The target is the Gnk2-homologous domain of putative cysteine-rich repeat secretory protein 35 from Arabidopsis thaliana.

Target sequence: FKNTFSMHNPNNVSSEPGSFDKMTRDFLYKLVQKASYPTVVEHQSTYYAAGEKKLGKRKLYAMMQCASDILQCKVCLEWCIRELPKCCDGKQGGRILGMSCNLRYELYPF

Starting nanobody, numbered sequentially along the chain: QVQLQESGGGLVQPGGSLRLSCAASGTKFKLIAMGWYRQAPGKERELVASIINPGRTHYAESVEGRFTISRDNVKNTLYLQMNSLKPEDTAMYYCRDKFRESWGQGTQVTVSS

Predicted complex (target, then binder):
């Protein structure tokens, strides 16, 4: 499924976009573990995580979620991460909006 | 399609209070990462308040201490409690899902004597 767009802040933090992209994906994979483990309140499942990672003088902010009725949240969020190279390599922010899961990252709090 | 429906606006005197609500339909996502925005005539839409999770909220400087954003996860409803309203708070108020760029139709808040 494809419903993606790219959005980034023009501020550059690093001249090494490949290293930035790798650090971003590594951080997002760690967030998937948190988001894919549901919080259950009153028989309703919530699949969500938000976090930040220091990248030198800048911080990477990210959030992700799955639909409450999703069957495989981890698989869906990992698919979102694999979609990032298509839209967002070298960019300081990006969003992947799937029908059952989504994620967003930026170099500013959002 | 996700539909966001705002309600609770109206005409109020300065110093009064209103509570705005935002409900979602057509979605299986919880309203976790959300924001309230407002647009006065002739001005750009501006962020008023946002919430990412229960412990992480942000407010525009002009409304801090007067407005409170909150969320009811069971009803999947976002709220904005607006106290000590001032004429400069007059605007159309919109809720927004921070993962999407979809907007509701808005609810008008008018503060005038």
């Amino acid at each position: 499924f494809k419903n993606t767009f790219s959005m980034h802040n023009p501020n550059n933090v690093s001249s090494e976009p490949g290293s930035f992209d790798k650090m971003t994906r590594d951080f997002l994979y760690k967030l998937v573990q948190k988001a894919s483990y549901p919080t259950v309140v009153e028989h309703q499942s919530t699949y969500y995580a938000a976090g930040e990672k220091k990248l030198g003088k800048r911080k990477l902010y990210a959030m992700m979620q799955c639909a409450s009725d999703i069957l495989q949240c981890k698989v869906c969020l990992e698919w979102c991460i694999r979609e990032l190279p298509k839209c967002c390599d070298g960019k300081q922010g990006g969003r992947i909006l799937g029908m059952s899961c989504n994620l967003r990252y930026e170099l500013y709090p959002f | 399609q996700v539909q966001l429906q705002e309600s609770g606006g109206g005409l109020v005197q300065p110093g009064g209070s209103l509570r705005l609500s935002c409900a979602a339909s057509g979605t299986k996502f919880k309203l976790i990462a959300m924001g309230w925005y407002r647009q006065a005539p002739g001005k750009e839409r501006e962020l008023v308040a946002s919430i990412i999770n229960p412990g992480r909220t942000h407010y525009a400087e002009s409304v801090e201490g007067r407005f409170t954003i909150s969320r009811d996860n069971v009803k999947n409803t976002l709220y904005l409690q607006m106290n000590s309203l001032k004429p400069e708070d007059t605007a159309m108020y919109y809720c927004r899902d921070k993962f999407r760029e979809s907007w509701g139709q808005g609810t008008q808040v008018t503060v005038s004597s």

All structures and effects on binding described here come from computation, not experiment.

## Round 1: F99I

F99I, in CDR3, is expected to enhance affinity greatly. The phenylalanine lies against target Y48, M63, M64, Q65, N102 and L103, whereas isoleucine touches only M63. Binder A33 and K98 each lose a contact, but binder N53 gains hydrogen bonds to target Y48 and F110, and binder R100 gains one to target Q65. The smaller side chain may let the loops settle more favorably. This design becomes the template.

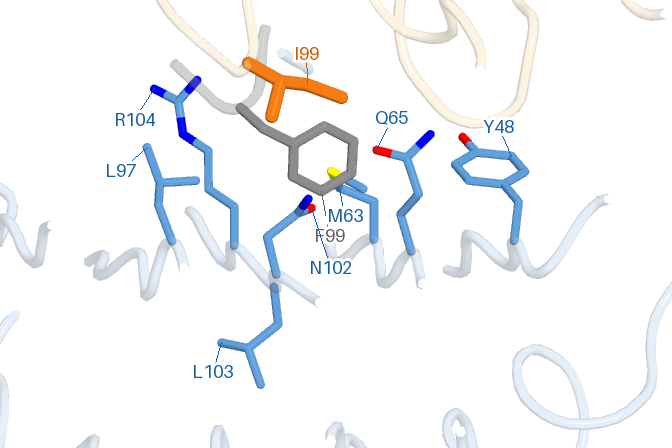
F99I, with the old side chain in gray, the new one in orange, and target residues including Y48, M63 and Q65 in blue. In every panel, a dashed line is a polar contact in that particular model; some don't hold up in repeat predictions, and the text doesn't count them.

## Round 2: K30T and A33L

Together, these CDR1 mutations are expected to enhance affinity. Threonine trades the lysine's hydrogen bond to target Q44 for one to T46, keeping the backbone bond to Q65. Leucine reaches target F110, giving position 33 a hydrophobic contact that alanine lacks in the template. Either could be responsible, and both are carried forward.

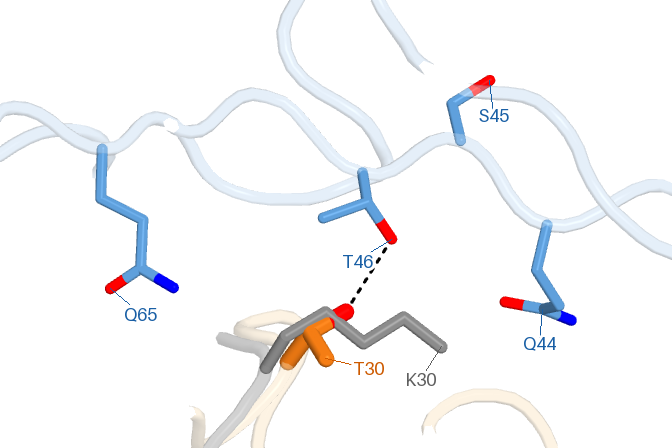
K30T beside target Q44, T46 and Q65.

## Round 3: K98W and R100T

A large reduction in affinity is expected from this CDR3 pair. Binder K98 only grazes target R95, R104 and F110, as R100 does Q65 and N102, yet the variant cannot be placed reliably. Those light contacts do not explain the loss, and the template stands.

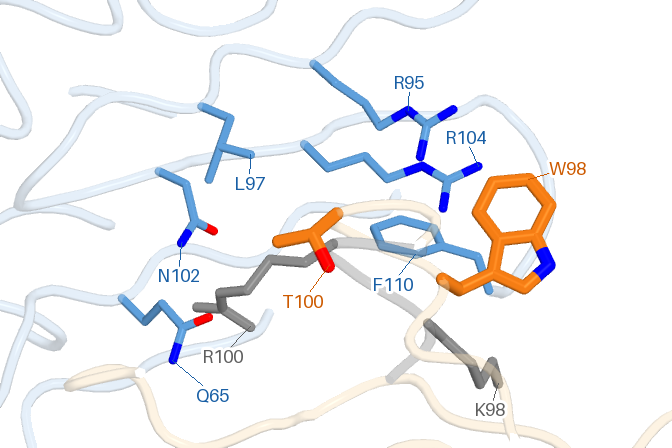
K98W and R100T near target Q65, R95, R104 and F110.

## Round 4: F29L

F29L, in CDR1, is expected to reduce affinity sharply. The template's ring nestles among target Q65, C66, A67, M99, S100 and C101, while the leucine variant has no dependable binding mode. Leucine is also hydrophobic, so this site probably needs the ring's size or flat shape. F29 stays.

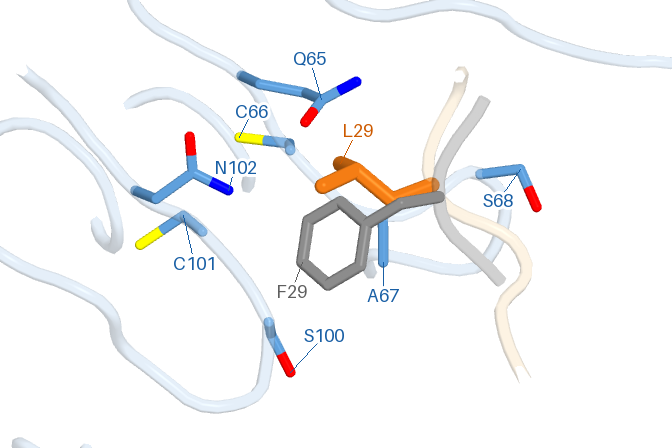
F29L, with the variant overlaid on the earlier pose, near target Q65, C66, A67 and C101.

## Round 5: P54L and E101Q

Expected affinity is essentially unchanged by this pair. In CDR2, leucine extends the proline's slight touch on target A50 into packing along A50, G51 and E52, and binder R56 gains a salt bridge to target E52. In CDR3, glutamine replaces the salt bridge to target R95 with a hydrogen bond and packing. Gains and losses may cancel, and neither mutation is kept.

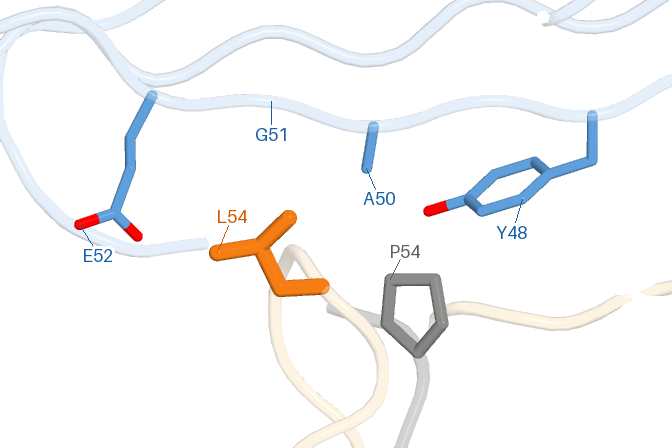
P54L beside target A50, G51 and E52.

## Round 6: I52R

Placing arginine at CDR2 position 52 is expected to enhance affinity. Both side chains rest against target F110, and an arginine's long stem and charged tip can suit an aromatic neighbor. Binder N53 also gains another hydrogen bond to the F110 backbone, which may account for the benefit. I52R joins the template.

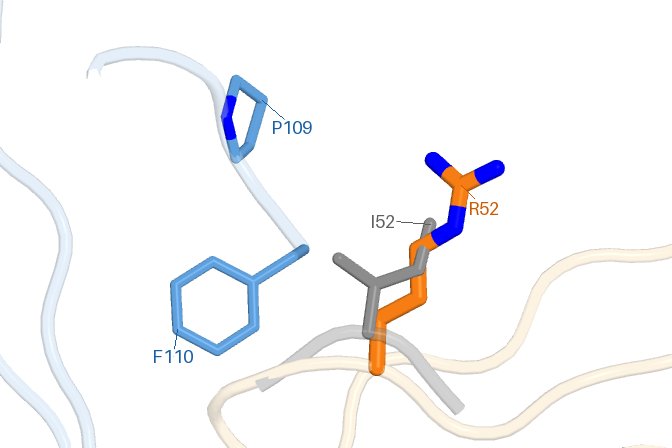
I52R next to target P109 and F110.

## Round 7: F29Q

With F29Q, affinity is expected to fall steeply. No trustworthy complex emerges once the ring leaves its place between the target's Q65–A67 and M99–C101 stretches. A flexible, polar side chain seems a poor substitute for broad aromatic packing, and the template keeps F29.

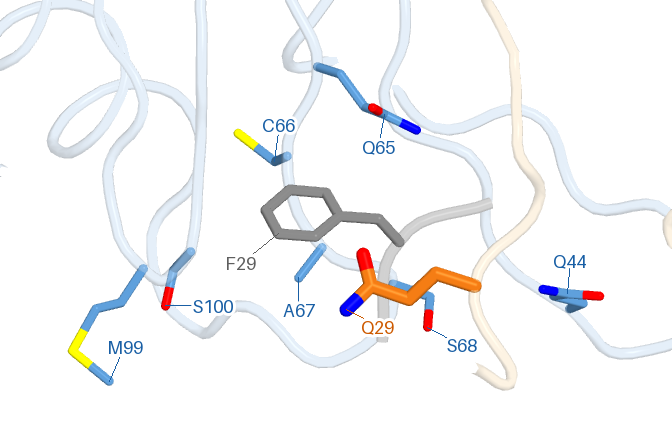
F29Q among target Q65, C66, A67, M99 and S100.

## Round 8: T30R and I99F

This combination is expected to reduce affinity greatly. Arginine loses the threonine's hydrogen bond to target T46. The restored phenylalanine leaves target M63 for R95, L97 and N102–R104, while binder N53 loses its contact with target A50 and one bond to the F110 backbone. Round 1 makes the bulky ring a suspect, though both mutations may contribute. Neither is retained.

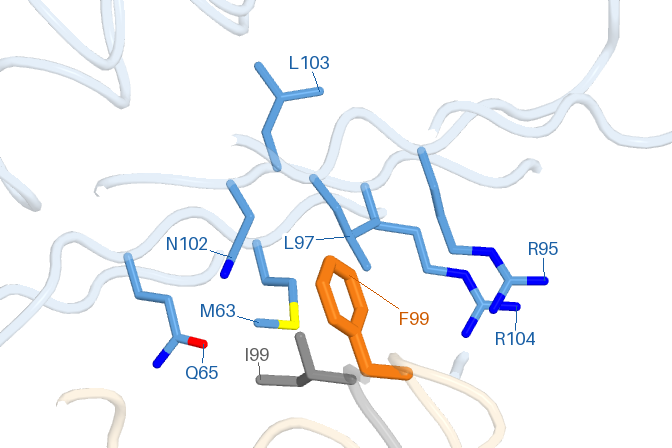
I99F with target M63, R95, L97 and N102–R104.

## Round 9: E101Y

A marked drop in affinity is expected for E101Y. Tyrosine lies against target R95 and hydrogen-bonds to it, but cannot form the glutamate's salt bridge. Over in CDR2, binder N53 loses target A50 and both bonds to F110, suggesting that the disturbance spreads across the interface. E101 remains.

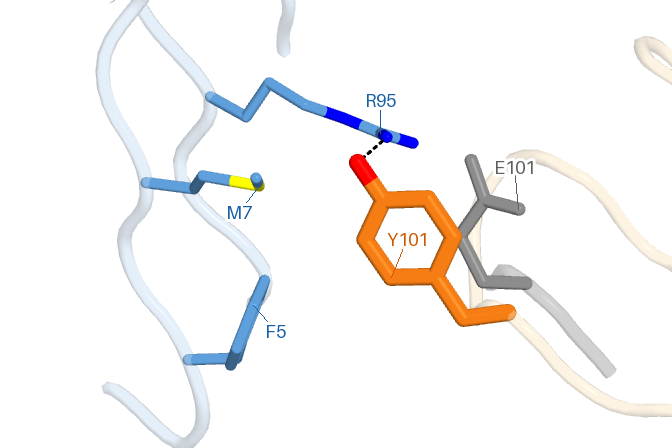
E101Y near target F5, M7 and R95.

## Round 10: F29T and E101H

F29T with E101H is expected to reduce affinity severely. The pair removes both the CDR1 ring beside target Q65–A67 and the CDR3 charge facing target R95, leaving the binder's placement uncertain. Each position has already proved sensitive in the predictions, so neither mutation can take sole blame. The template is unchanged.

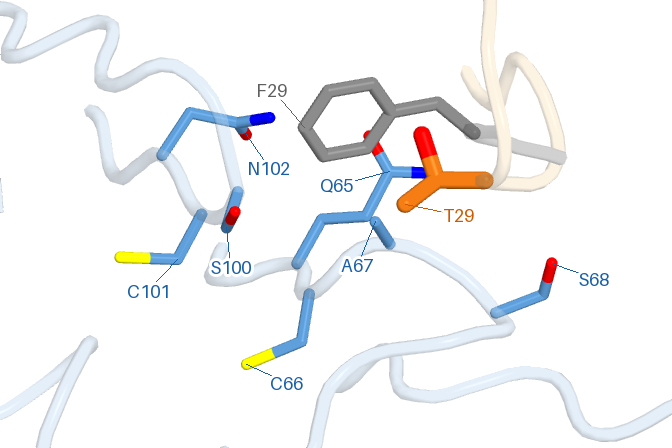
F29T, with the variant overlaid on the earlier pose, near target Q65, C66, A67 and C101.

## Round 11: K28R

K28R, in CDR1, is expected to leave affinity about the same. Arginine keeps the main-chain pairing with target S68 and adds packing with A67, a salt bridge to D69 and hydrogen bonds to M99 and S100. Binder T30 also gains a bond to target S68. The extra polar contacts may only repay the cost of displacing water, and K28 stays.

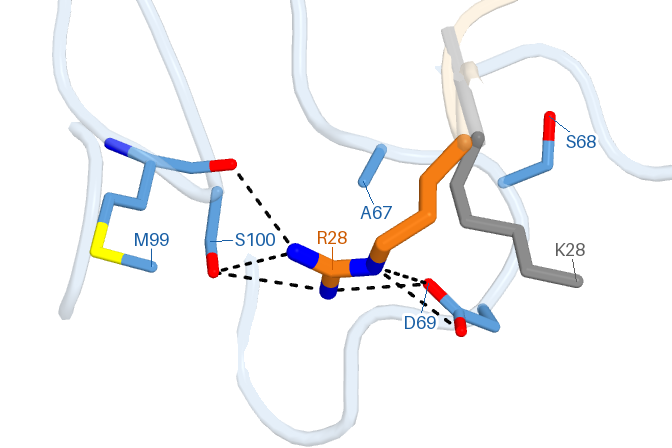
K28R with target S68, D69, M99 and S100.

## Round 12: F29V and E101V

These two valines are expected to reduce affinity substantially. The binder adopts a different pose, in which neither holds a lasting target contact. Losing the ring's packing and the salt bridge to target R95 together plausibly unseats it. Both mutations are discarded.

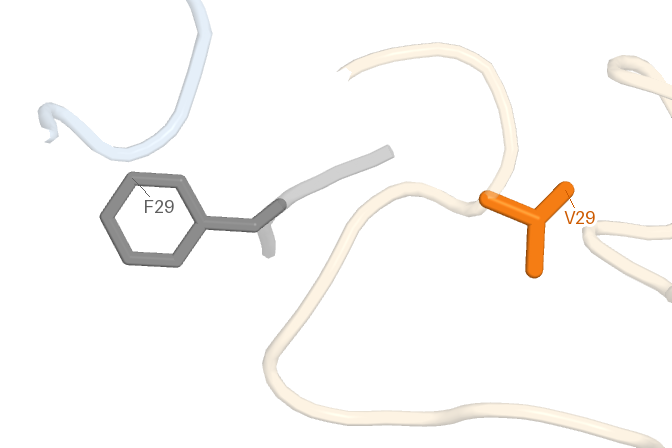
F29V, with the old binder overlaid on the new pose and no target residue near enough to draw.

## Round 13: T30R and R52I

Reduced affinity is expected when T30R accompanies R52I. Arginine 30 exchanges the hydrogen bond to target T46 for one to Q44, while isoleucine 52 still meets target F110. Undoing round 6 could explain the decline by itself, so the effect of T30R remains unclear. The template stands.

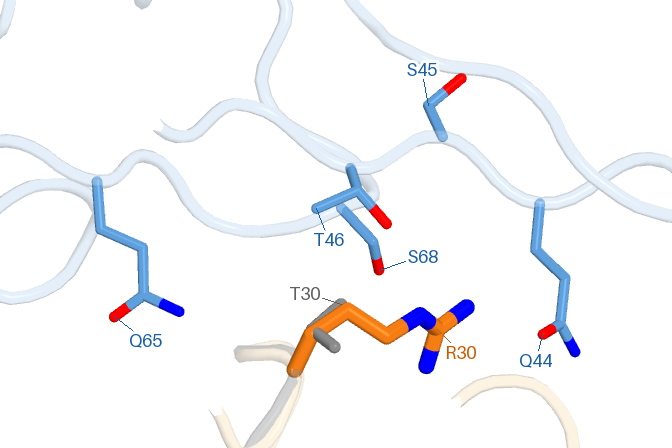
T30R beside target Q44, T46 and Q65.

## Round 14: E101Q

On its own, E101Q is expected to reduce affinity greatly. The salt bridge to target R95 fades to a glancing contact, and binder N53 loses target A50, its bond to Y48 and its main-chain pairing with F110, although binder R52 gains a bond to F110. Glutamine is similar in size to glutamate, which points to charge. Its tolerance in round 5, with L54 and I52 present, suggests that context matters too. E101 is kept.

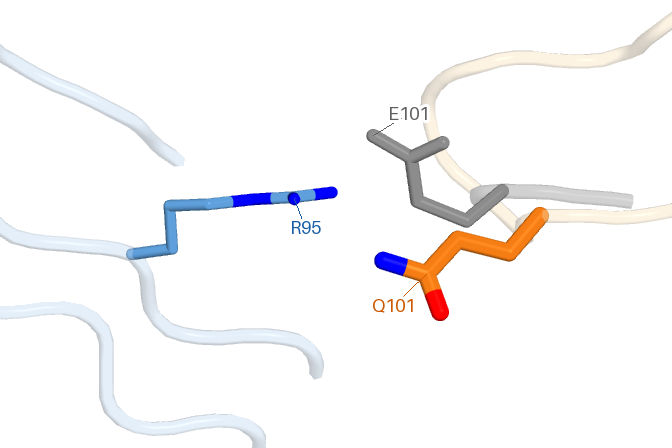
E101Q facing target R95.

## Round 15: F29L and R100S

Affinity is expected to drop heavily with this pair. The mutations remove the ring at position 29 and the arginine that hydrogen-bonds to target Q65, and no reliable pose results. F29L alone behaves similarly, so little can be learned about R100S. Neither is carried forward.

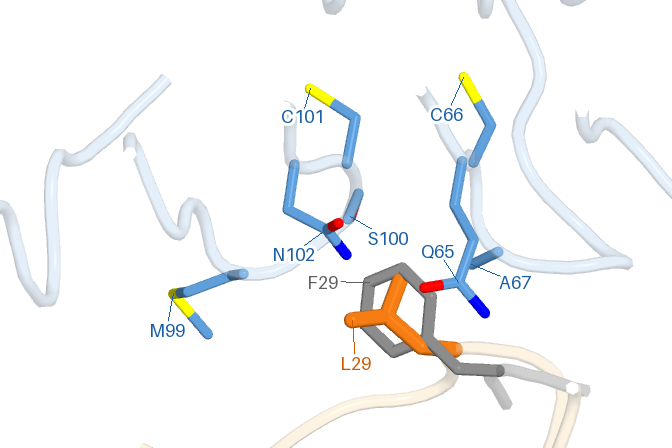
F29L among target Q65–A67 and M99–N102.

## Round 16: N53M

N53M, in CDR2, is expected to reduce affinity. Asparagine touches target A50 and hydrogen-bonds to Y48 and the F110 backbone, whereas methionine lies against V41 and T46 instead. Binder L33 and R100 also lose their contacts, while I32 and R52 gain new ones. Nonpolar packing apparently cannot replace the amide's network, so N53 remains.

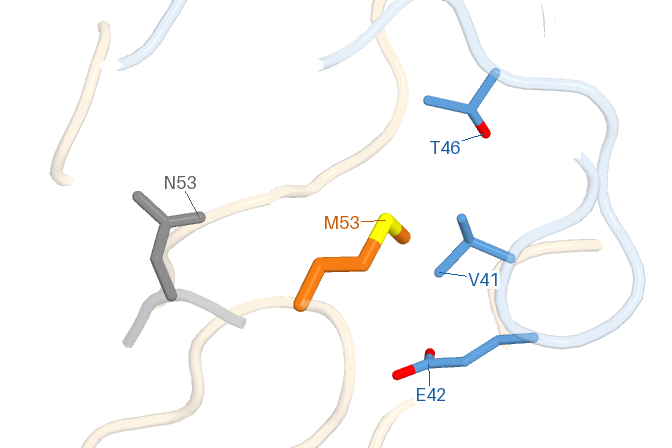
N53M, with the old binder overlaid on the new pose, near target V41, E42 and T46.

## Round 17: K28L

Leucine at position 28 is expected to reduce affinity. The backbone bonds to target S68 and the packing with D69 all persist, so the contacts offer no explanation. Since arginine is tolerated, positive charge near the acidic D69 may help. The template keeps its lysine.

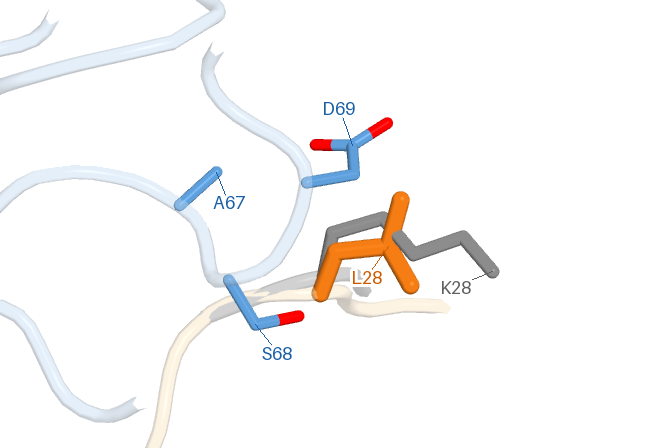
K28L beside target A67, S68 and D69.

## Round 18: T30Q

Little change in affinity is expected from T30Q. Glutamine gives up the hydrogen bond to target T46 but retains the packing there and the backbone bond to Q65, while binder N53 adds packing with target F110. The T46 hydrogen bond therefore appears dispensable. T30 stays in the template.

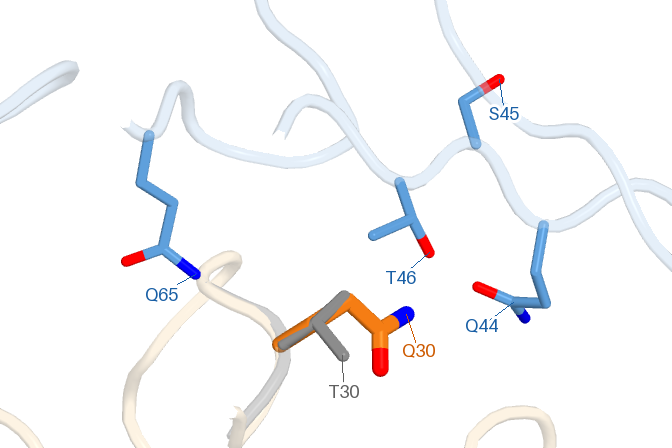
T30Q with target Q44, T46 and Q65.

## Round 19: I32P and R52I

This pair is expected to reduce affinity. Proline in CDR1 preserves contact with target Y48, as isoleucine 52 does with target F110. Binder N53, however, loses target A50 and its bond to Y48, and binder T30 switches a hydrogen bond from target T46 to Q65. Because R52I again reverses a favorable mutation, the proline's share is unknown. Neither is kept.

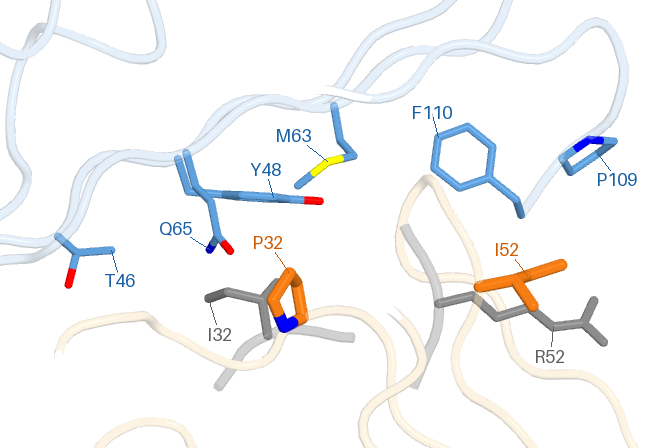
I32P and R52I near target T46, Y48 and F110.

## The resulting design

The best design is the template from round 6, carrying K30T, A33L, I52R and F99I. Its interface is confidently modelled, and it is expected to have much higher affinity than the starting nanobody.

Final sequence: QVQLQESGGGLVQPGGSLRLSCAASGTKFTLILMGWYRQAPGKERELVASIRNPGRTHYAESVEGRFTISRDNVKNTLYLQMNSLKPEDTAMYYCRDKIRESWGQGTQVTVSS

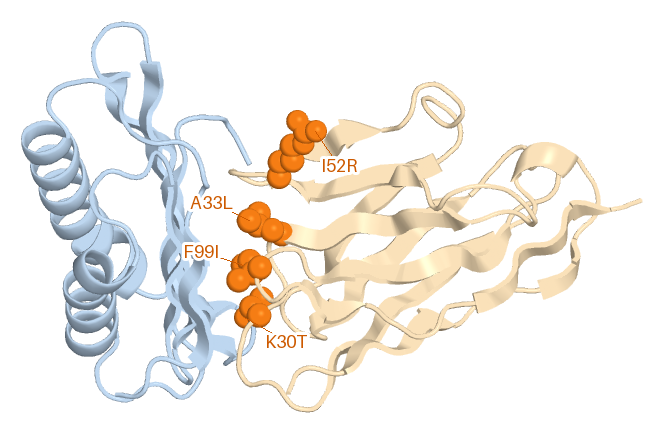
The final complex, with the target in pale blue, the binder in pale orange and the mutated side chains as orange spheres.

## What the target wants

In CDR1, the predictions favor phenylalanine at position 29, between target Q65–A67 and M99–C101. Lysine or arginine suits position 28 beside target D69, and threonine or glutamine suits position 30, whose backbone bonds to target Q65. Binder I32 and L33 supply hydrophobic contacts with target Y48 and F110, though neither is tested alone.

In CDR2, they favor arginine at position 52 against target F110, and asparagine at 53, linking target Y48 to the F110 backbone. In CDR3, they favor a compact isoleucine at 99 against target M63 and glutamate at 101 opposite target R95. Binder R100 bonds to target Q65, but its individual value is unresolved.

The changes to avoid, by these predictions, are shrinking F29, restoring the ring at 99, removing the charge at 28 or 101, and disturbing the hydrogen bonds of N53. Extra contacts alone do not ensure higher expected affinity.